The surface that this minibinder covered was made of a helix late in the target's chain, the loop that follows it, and a short strand near the N-terminus. The target was the UPF0235 protein IPK66_06805 from Rhodospirillales, and the binder was a chain of 76 residues with three helices. All structures and binding effects described here came from prediction, and none was measured.

Target sequence: MPFTLAADGVRVYLRVTPRARRAGIDGLKDDPDGVRFKVAVTAAAEDGKANAAVLALLAREWHLAKSDLAIIAGAGSRNKTIRIAGEGPDVLAALIHWSTARGLLGGLQDKRDG

Starting binder: PIWRLLLRQARRNYRINERLVAVKRANPGGGSPEEQALLREFRARAREGREALAGEPEQQRIYRLFLQAVIDHYLQ

This is the structural model for those sequences.
């Protein structure tokens, strides 16, 4: 999954494409170090504009307060890590639901009993 | 309404996992009686949660993915 539970909340892993024709979360990218959400924004990369657009997009898409989102790694990189503050189990369940509703986790089968 | 059942099950296992992480941090060698008891509790509650969601296959799938993410945090 392109997100994990961590001590500081839920961490979300992104691959960002700036200067796209339209904004959106466009599926998953499978990298050797893990899976990322493919995120497109229309904003340019300079002066933090793409970063602001990414946070605004995620807040809108996931119905979260923008103040609960922060870029904690990769501010100058296409590969970014976002921290979502708040109720960890509620956020984690909501992201899993959002992703499964869009067919994004179809390749992640039941692994084992808990 | 239906989200409340999923979240109730999810929060219960999340809280057990918080205790597991704390016990592991305090005793990195692992295998303590407290850690083993918490793992048994986690598994028992996970089974109960899956059974409680048996009539809701989509939510049961979400719950199973949730449990995997939570236990992966403990295993780090």
């Amino acid at each position: 999954m392109p997100f994990t539970l961590a001590a500081d909340g839920v961490r979300v892993y992104l691959r960002v494409t700036p200067r796209a024709r339209r904004a959106g979360i466009d599926g998953l990218k499978d990298d050797p170090d893990g899976v990322r959400f493919k995120v497109a924004v229309t904003a340019a990369a300079e002066d933090g504009k793409a970063n602001a657009a990414v946070l605004a997009l995620l807040a809108r898409e996931w119905h979260l307060a923008k103040s609960d989102l922060a870029i904690i790694a990769g501010a100058g990189s296409r590969n970014k890590t976002i921290r979502i503050a708040g109720e960890g189990p509620d956020v984690l369940a909501a992201l899993i639901h959002w992703s499964t509703a869009r067919g994004l986790l179809g390749g992640l089968q039941d692994k084992r009993d808990g | 309404p239906i989200w409340r059942l999923l979240l109730r099950q999810a929060r219960r296992n999340y809280r057990i996992n918080e205790r597991l992480v704390a016990v592991k941090r305090a005793n990195p060698g692992g295998g303590s009686p407290e850690e083993q008891a918490l793992l048994r509790e986690f598994r028992a509650r996970a089974r109960e949660g899956r059974e409680a969601l048996a009539g809701e296959p989509e939510q049961q799938r979400i719950y199973r993915l949730f449990l995997q993410a939570v236990i992966d945090h403990y295993l780090q």

At the outset, the binder's third helix laid Ile62, Leu65, Phe66 and Ala69 against a mostly nonpolar patch formed by the target's Pro89, Leu92, Ala93, Ile96 and His97, while its His73 met the target's Leu5 and Ala6. From the binder's first helix, Trp3 rested against the target's His97, and Arg11 formed a salt bridge with the target's Asp90.

Each candidate carried one swap in the binder and was compared with the current lead, the best design up to that point.

The first candidate was Arg61Ala, in the third helix. The arginine had leaned on the target's Thr100 and hydrogen-bonded to the backbone of Leu105. The predicted effect was neutral, and the starting design remained the lead. Alanine made no lasting contact with the target, which suggested that arginine's interactions had brought little net benefit. A long, flexible side chain can cost about as much to hold still as its contacts return.

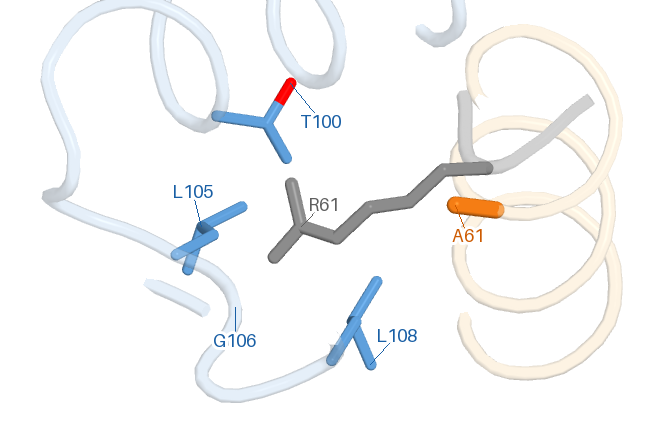
Arg61Ala is shown with the old side chain in gray, the new one in orange, and the target's Thr100, Leu105, Gly106 and Leu108 in blue. Only one of the repeated predictions is pictured each time, with dashes for its possible hydrogen bonds; the text goes by what most predictions agree on, which may be fewer bonds.

Arg64Tyr changed a third-helix residue that had no consistent partner on the target. This candidate was predicted to bind about as well as the lead and was not kept. The tyrosine did reach Lys111 in the target's C-terminal tail, but a contact with an exposed, probably mobile lysine may be worth little.

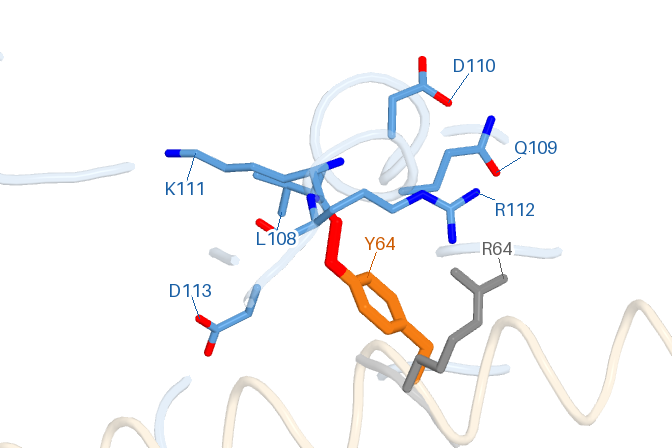
Arg64Tyr is shown beside the target's tail, from Leu108 to Asp113.

Glu58Asp shortened an acidic side chain in the same helix that had only grazed the target's His97. Predicted binding was essentially unchanged, so the lead stood. Aspartate lost even that light touch, which had apparently mattered little.

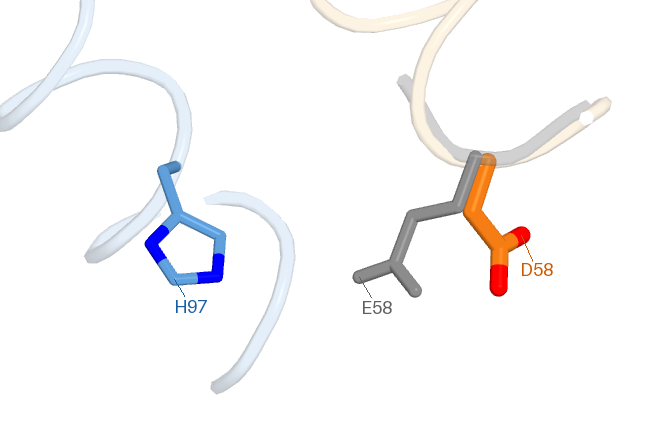
Glu58Asp is shown with the target's His97.

In the second helix, Ala46Phe put a large ring in place of a small residue that did not engage the target. The predicted effect was strongly negative, and the candidate could no longer be placed on the target with confidence. That left no reliable contacts to interpret. One possibility was that the ring crowded the binder's own helices or the end of the target's tail.

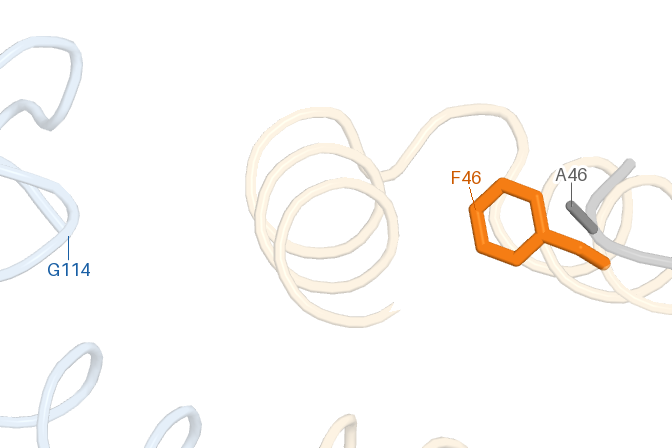
Ala46Phe is shown with the target's Gly114.

Arg61Glu reversed the charge of the residue that had touched the target's Thr100 and the Leu105 backbone. The predicted effect was positive, and this candidate became the current lead. Glutamate settled against the target's Gly106, in the loop after the helix. Since removing arginine with alanine had made no difference, the gain probably came from something glutamate supplied. A carboxylate can accept hydrogen bonds from the exposed backbone NH groups of such a loop, although none was evident in this model.

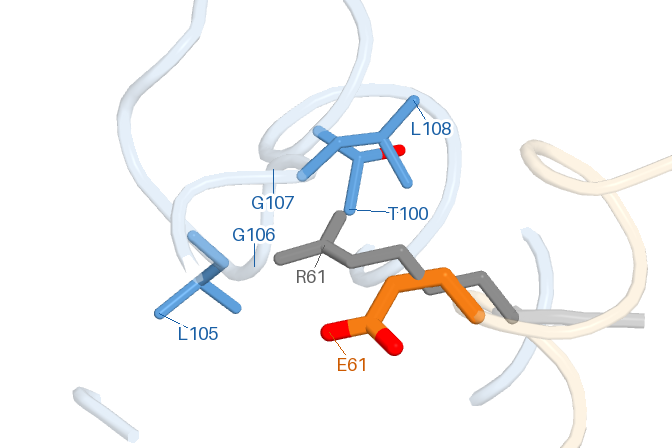
Arg61Glu is shown with the target's Thr100 and the loop from Leu105 to Leu108.

Glu61Asp kept the negative charge but took one methylene from the side chain lying against the target's Gly106. This candidate was predicted to bind worse, and Glu61 stayed. Aspartate had no stable hold on the target. Charge alone therefore seemed insufficient without the length to reach the loop, and aspartate is also less comfortable in a helix.

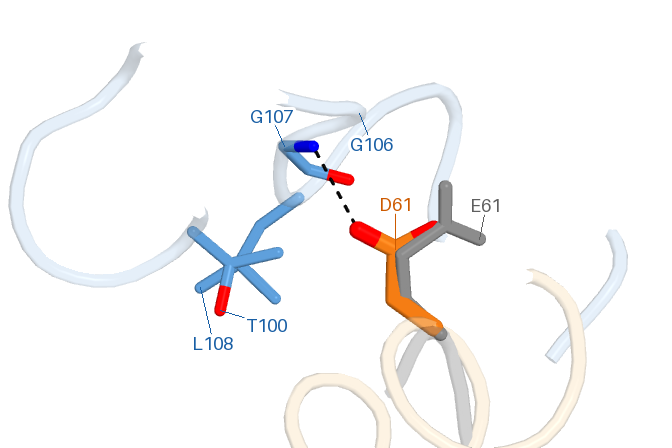
Glu61Asp is shown with the target's Thr100, Gly106, Gly107 and Leu108.

In the first helix, Tyr14Trp enlarged an aromatic residue that sat against the target's Leu5 and Pro89. The predicted effect was negative. Tryptophan kept both partners and added Gly88, so lost contacts could not explain the result. The larger ring may simply have fitted less well where the target's strand meets the start of its helix.

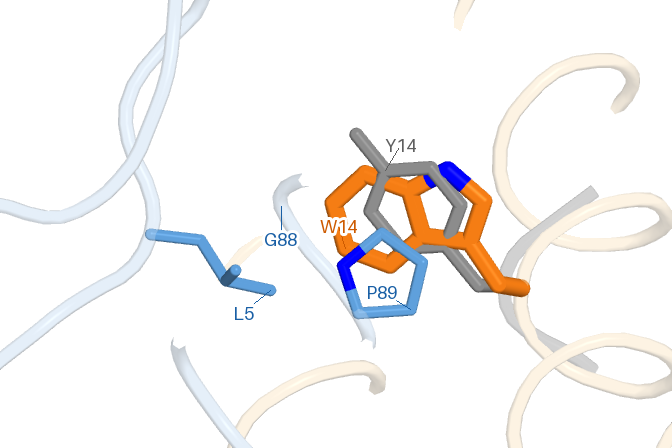
Tyr14Trp is shown with the target's Leu5, Gly88 and Pro89.

Val70Pro altered a third-helix residue that brushed the target's Leu5 and Leu92. The candidate was predicted to bind far worse, and its position on the target became uncertain. Proline lacks the backbone NH needed for helical hydrogen bonding, so it probably distorted the helix that presented most of the binding face.

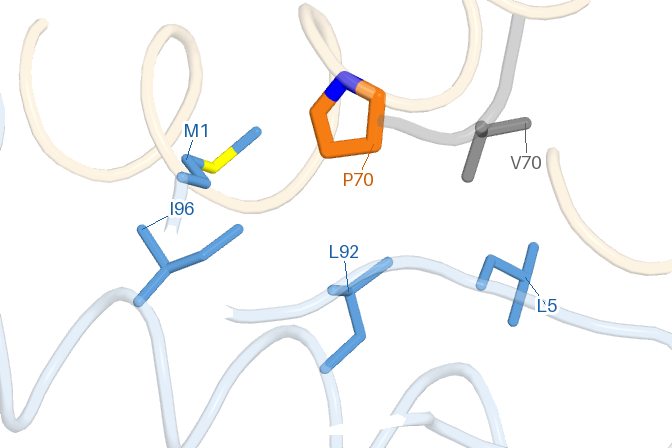
Val70Pro is shown near the target's Met1, Leu5, Leu92 and Ile96, with the variant superimposed on the lead's pose.

Leu65Val shortened a third-helix side chain that, in the current lead, touched the target's Met1 and Ile96. Here the predicted effect was negative. Valine retained both partners, and the binder's Glu58 even gained a hydrogen bond to the target's His97. The contacts offered no clear cause, but valine fills less space than leucine and, being branched next to the backbone, is less suited to a helix.

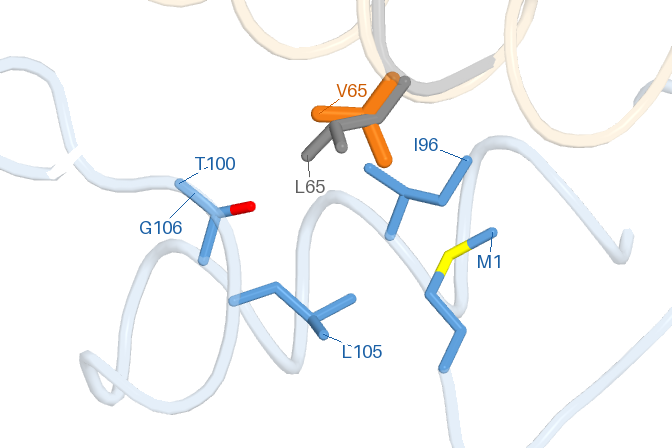
Leu65Val is shown with the target's Met1, Ile96, Thr100, Leu105 and Gly106.

One helical turn away, Ile62Val trimmed a methyl group from a residue nestled against the target's Ile96, His97 and Thr100. The predicted effect was negligible, and the lead kept its isoleucine. Valine reached the same target residues, suggesting that the extra methyl was dispensable.

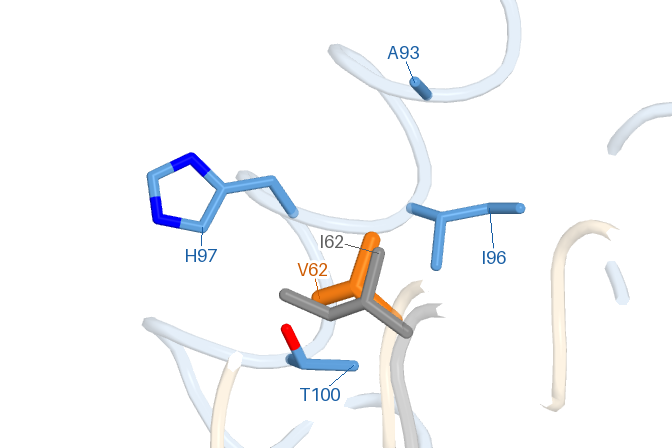
Ile62Val is shown with the target's Ala93, Ile96, His97 and Thr100.

Ile62Leu preserved the size of that side chain but moved its branch point, again facing the target's Ile96, His97 and Thr100. This candidate was predicted to bind much worse. Leucine touched the same residues, while the binder's Gln68 and Ala69 picked up the target's Met1. Taken with the valine result, this pointed to shape more than volume. Isoleucine and valine both branch at the beta carbon, whereas leucine branches farther out and may have sat awkwardly against the target helix.

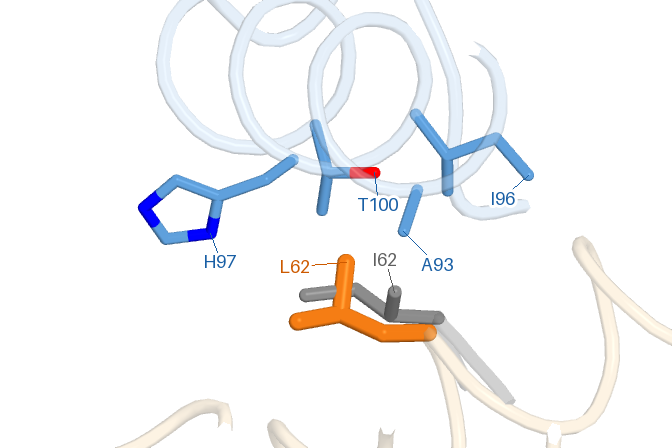
Ile62Leu is shown with the target's Ala93, Ile96, His97 and Thr100.

At the binder's C-terminus, Gln76Trp replaced a polar residue that stayed clear of the target. The predicted effect was strongly negative. Tryptophan found no partner on the target either, so the interface contacts left this large drop unexplained.

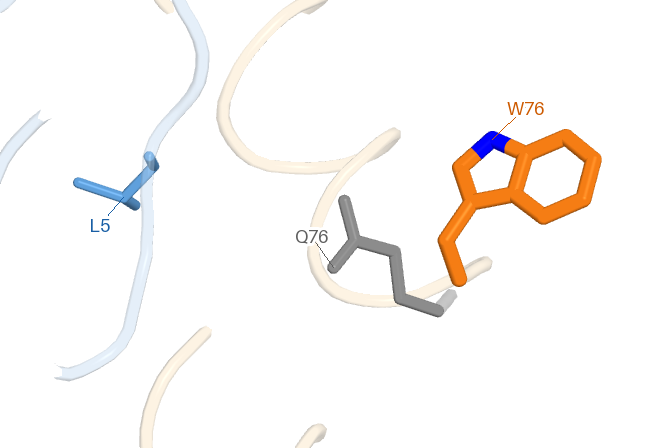
Gln76Trp is shown with the target's Leu5.

Gln76Phe placed a smaller aromatic ring at the same unengaged position. It was predicted to bind worse than the lead, though by less than the tryptophan candidate. Phenylalanine made no sustained target contact, and the binder's Arg11 lost its contact with the target's Pro89. Both swaps had added nonpolar surface without burying it against the target, which may have been a liability at this chain end.

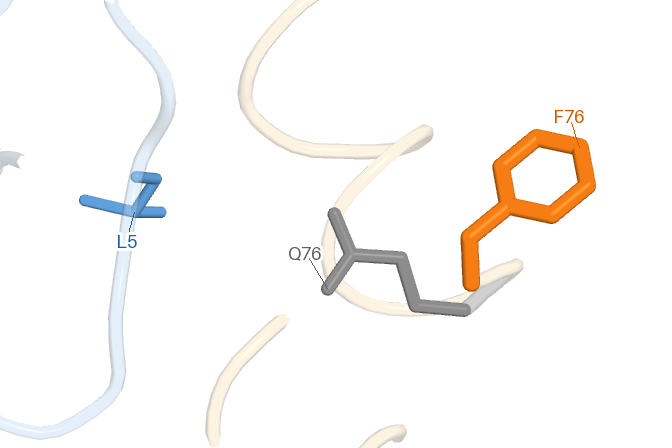
Gln76Phe is shown with the target's Leu5.

At the opposite end of the binder, Pro1Ser changed another residue that lay away from the target. The predicted effect was positive, and the candidate, now carrying Pro1Ser/Arg61Glu, became the current lead. Serine did not touch the target, so any benefit was presumably indirect. Serine often caps the start of a helix and might have steadied the first one, but the contacts could not confirm this.

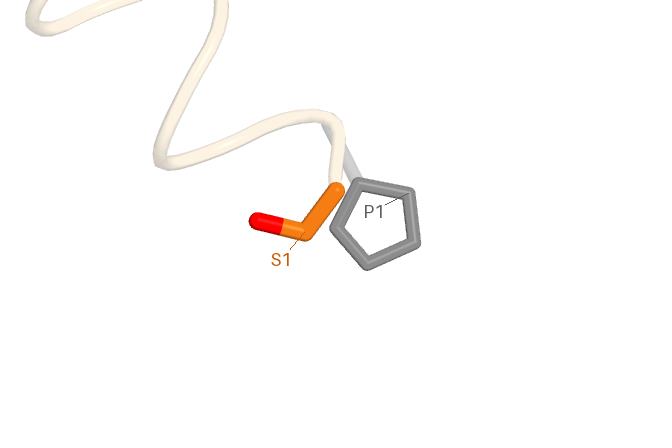
Pro1Ser is shown alone, with no target residue close enough to be drawn.

Leu7Trp enlarged a first-helix residue that made only light contact with the target's Asp90 and Ala93 in this lead. The candidate was predicted to bind far worse. Tryptophan pressed against Ala93 and the binder's Gln68 gained the target's Met1, but other interactions gave way. The binder's Trp3 lost Ala93, its Arg11 lost Pro89, and its His73 lost a hydrogen bond to the Leu5 backbone. The ring probably acted as a wedge, shifting the binder on the target.

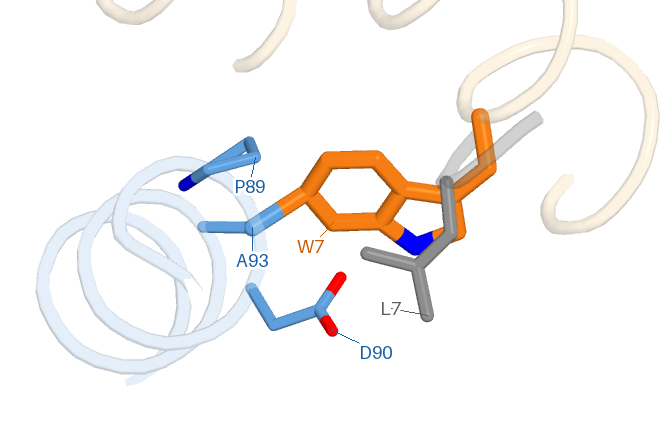
Leu7Trp is shown with the target's Pro89, Asp90 and Ala93.

Glu61Phe exchanged the carboxylate for an aromatic ring. In the current lead, the glutamate both touched the target's Gly106 and hydrogen-bonded to the backbone of Gly107. The predicted effect was negative. Phenylalanine spread across the target's Thr100, Gly106 and Leu108, and the binder's Leu65 gained Leu105, but the hydrogen bond was gone. Broader nonpolar contact apparently could not replace a well-placed polar interaction with this loop.

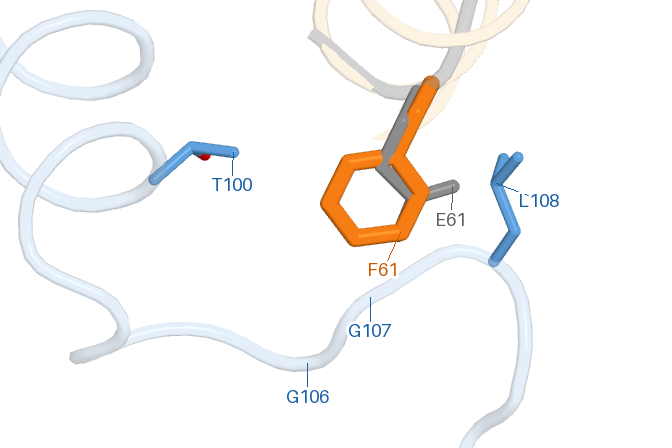
Glu61Phe is shown with the target's Thr100, Gly106, Gly107 and Leu108.

Phe66Thr put a small polar residue in the middle of the third helix, where the ring had covered the target's Pro89, Leu92, Ala93 and Ile96. The predicted effect was large and negative. Threonine reached only Ile96. It most likely left a gap in the hydrophobic center of the interface, with a hydroxyl group poorly matched to its surroundings.

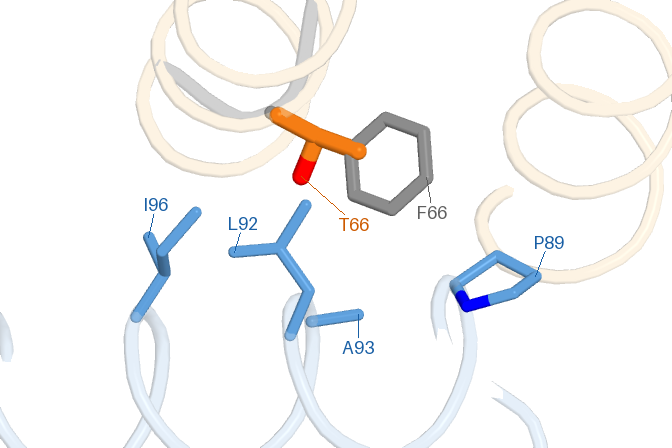
Phe66Thr is shown with the target's Pro89, Leu92, Ala93 and Ile96.

Val70Tyr introduced a large side chain where valine had just skimmed the target's Leu5 and Leu92. This candidate was predicted to bind worse. Tyrosine made fuller contact with both leucines, the binder's Glu61 gained the target's Leu108, and its Gln68 gained Met1. However, Glu61 lost its hydrogen bond to the Gly107 backbone, and the binder's Ile62 lost Ile96 and His97. Extra bulk at one end of the third helix seemed to have levered the other end out of position.

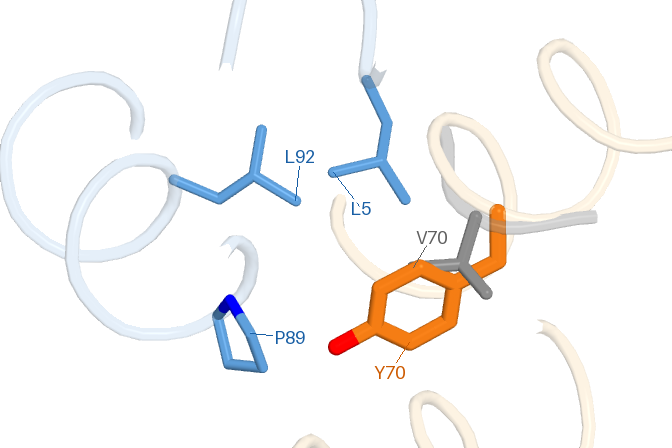
Val70Tyr is shown with the target's Leu5, Pro89 and Leu92.

The best design overall was Pro1Ser/Arg61Glu. It was predicted to bind far better than the starting binder, and its interface was modelled with confidence.

Final binder: SIWRLLLRQARRNYRINERLVAVKRANPGGGSPEEQALLREFRARAREGREALAGEPEQQEIYRLFLQAVIDHYLQ

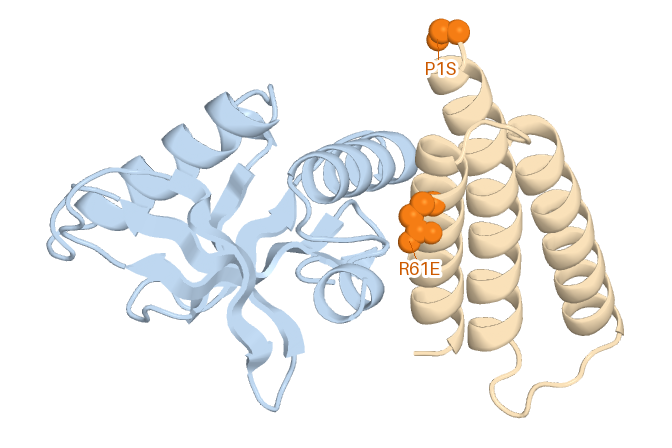
The whole final complex is shown with the target in pale blue, the binder in pale orange, and the side chains that differ from the start as orange spheres.

For this target, the predictions favored an unbroken third helix with a closely fitted nonpolar face. At its center they favored a large hydrophobic side chain, Phe66, over the target's Pro89, Leu92, Ala93 and Ile96. Binder position 62 did best with a beta-branched residue, isoleucine or valine, against Ile96 and His97, while position 65 preferred leucine to valine beside Ile96. At the edge of this patch, position 61 favored glutamate, which had the reach and the chemistry to hydrogen-bond to the target's Gly107 backbone.

From the first helix, Tyr14 suited the target's Leu5 and Pro89 better than tryptophan did. The modelled interface also included the binder's Trp3 against Ala93, Ala94 and His97, its Arg11 paired with Asp90, its Ala69 against Leu92, and its His73 bonded to the Leu5 backbone, though none of these was tested by a swap. Away from the interface, serine was favored over proline at the binder's N-terminus.

The predictions argued against proline within the third helix, leucine at position 62, a small polar residue at 66, and aromatic swaps at 7, 46, 61, 70 and 76. Larger side chains often added contacts without improving predicted binding, sometimes displacing interactions elsewhere, so preserving the fit of the whole binding face counted for more than touching more of the target.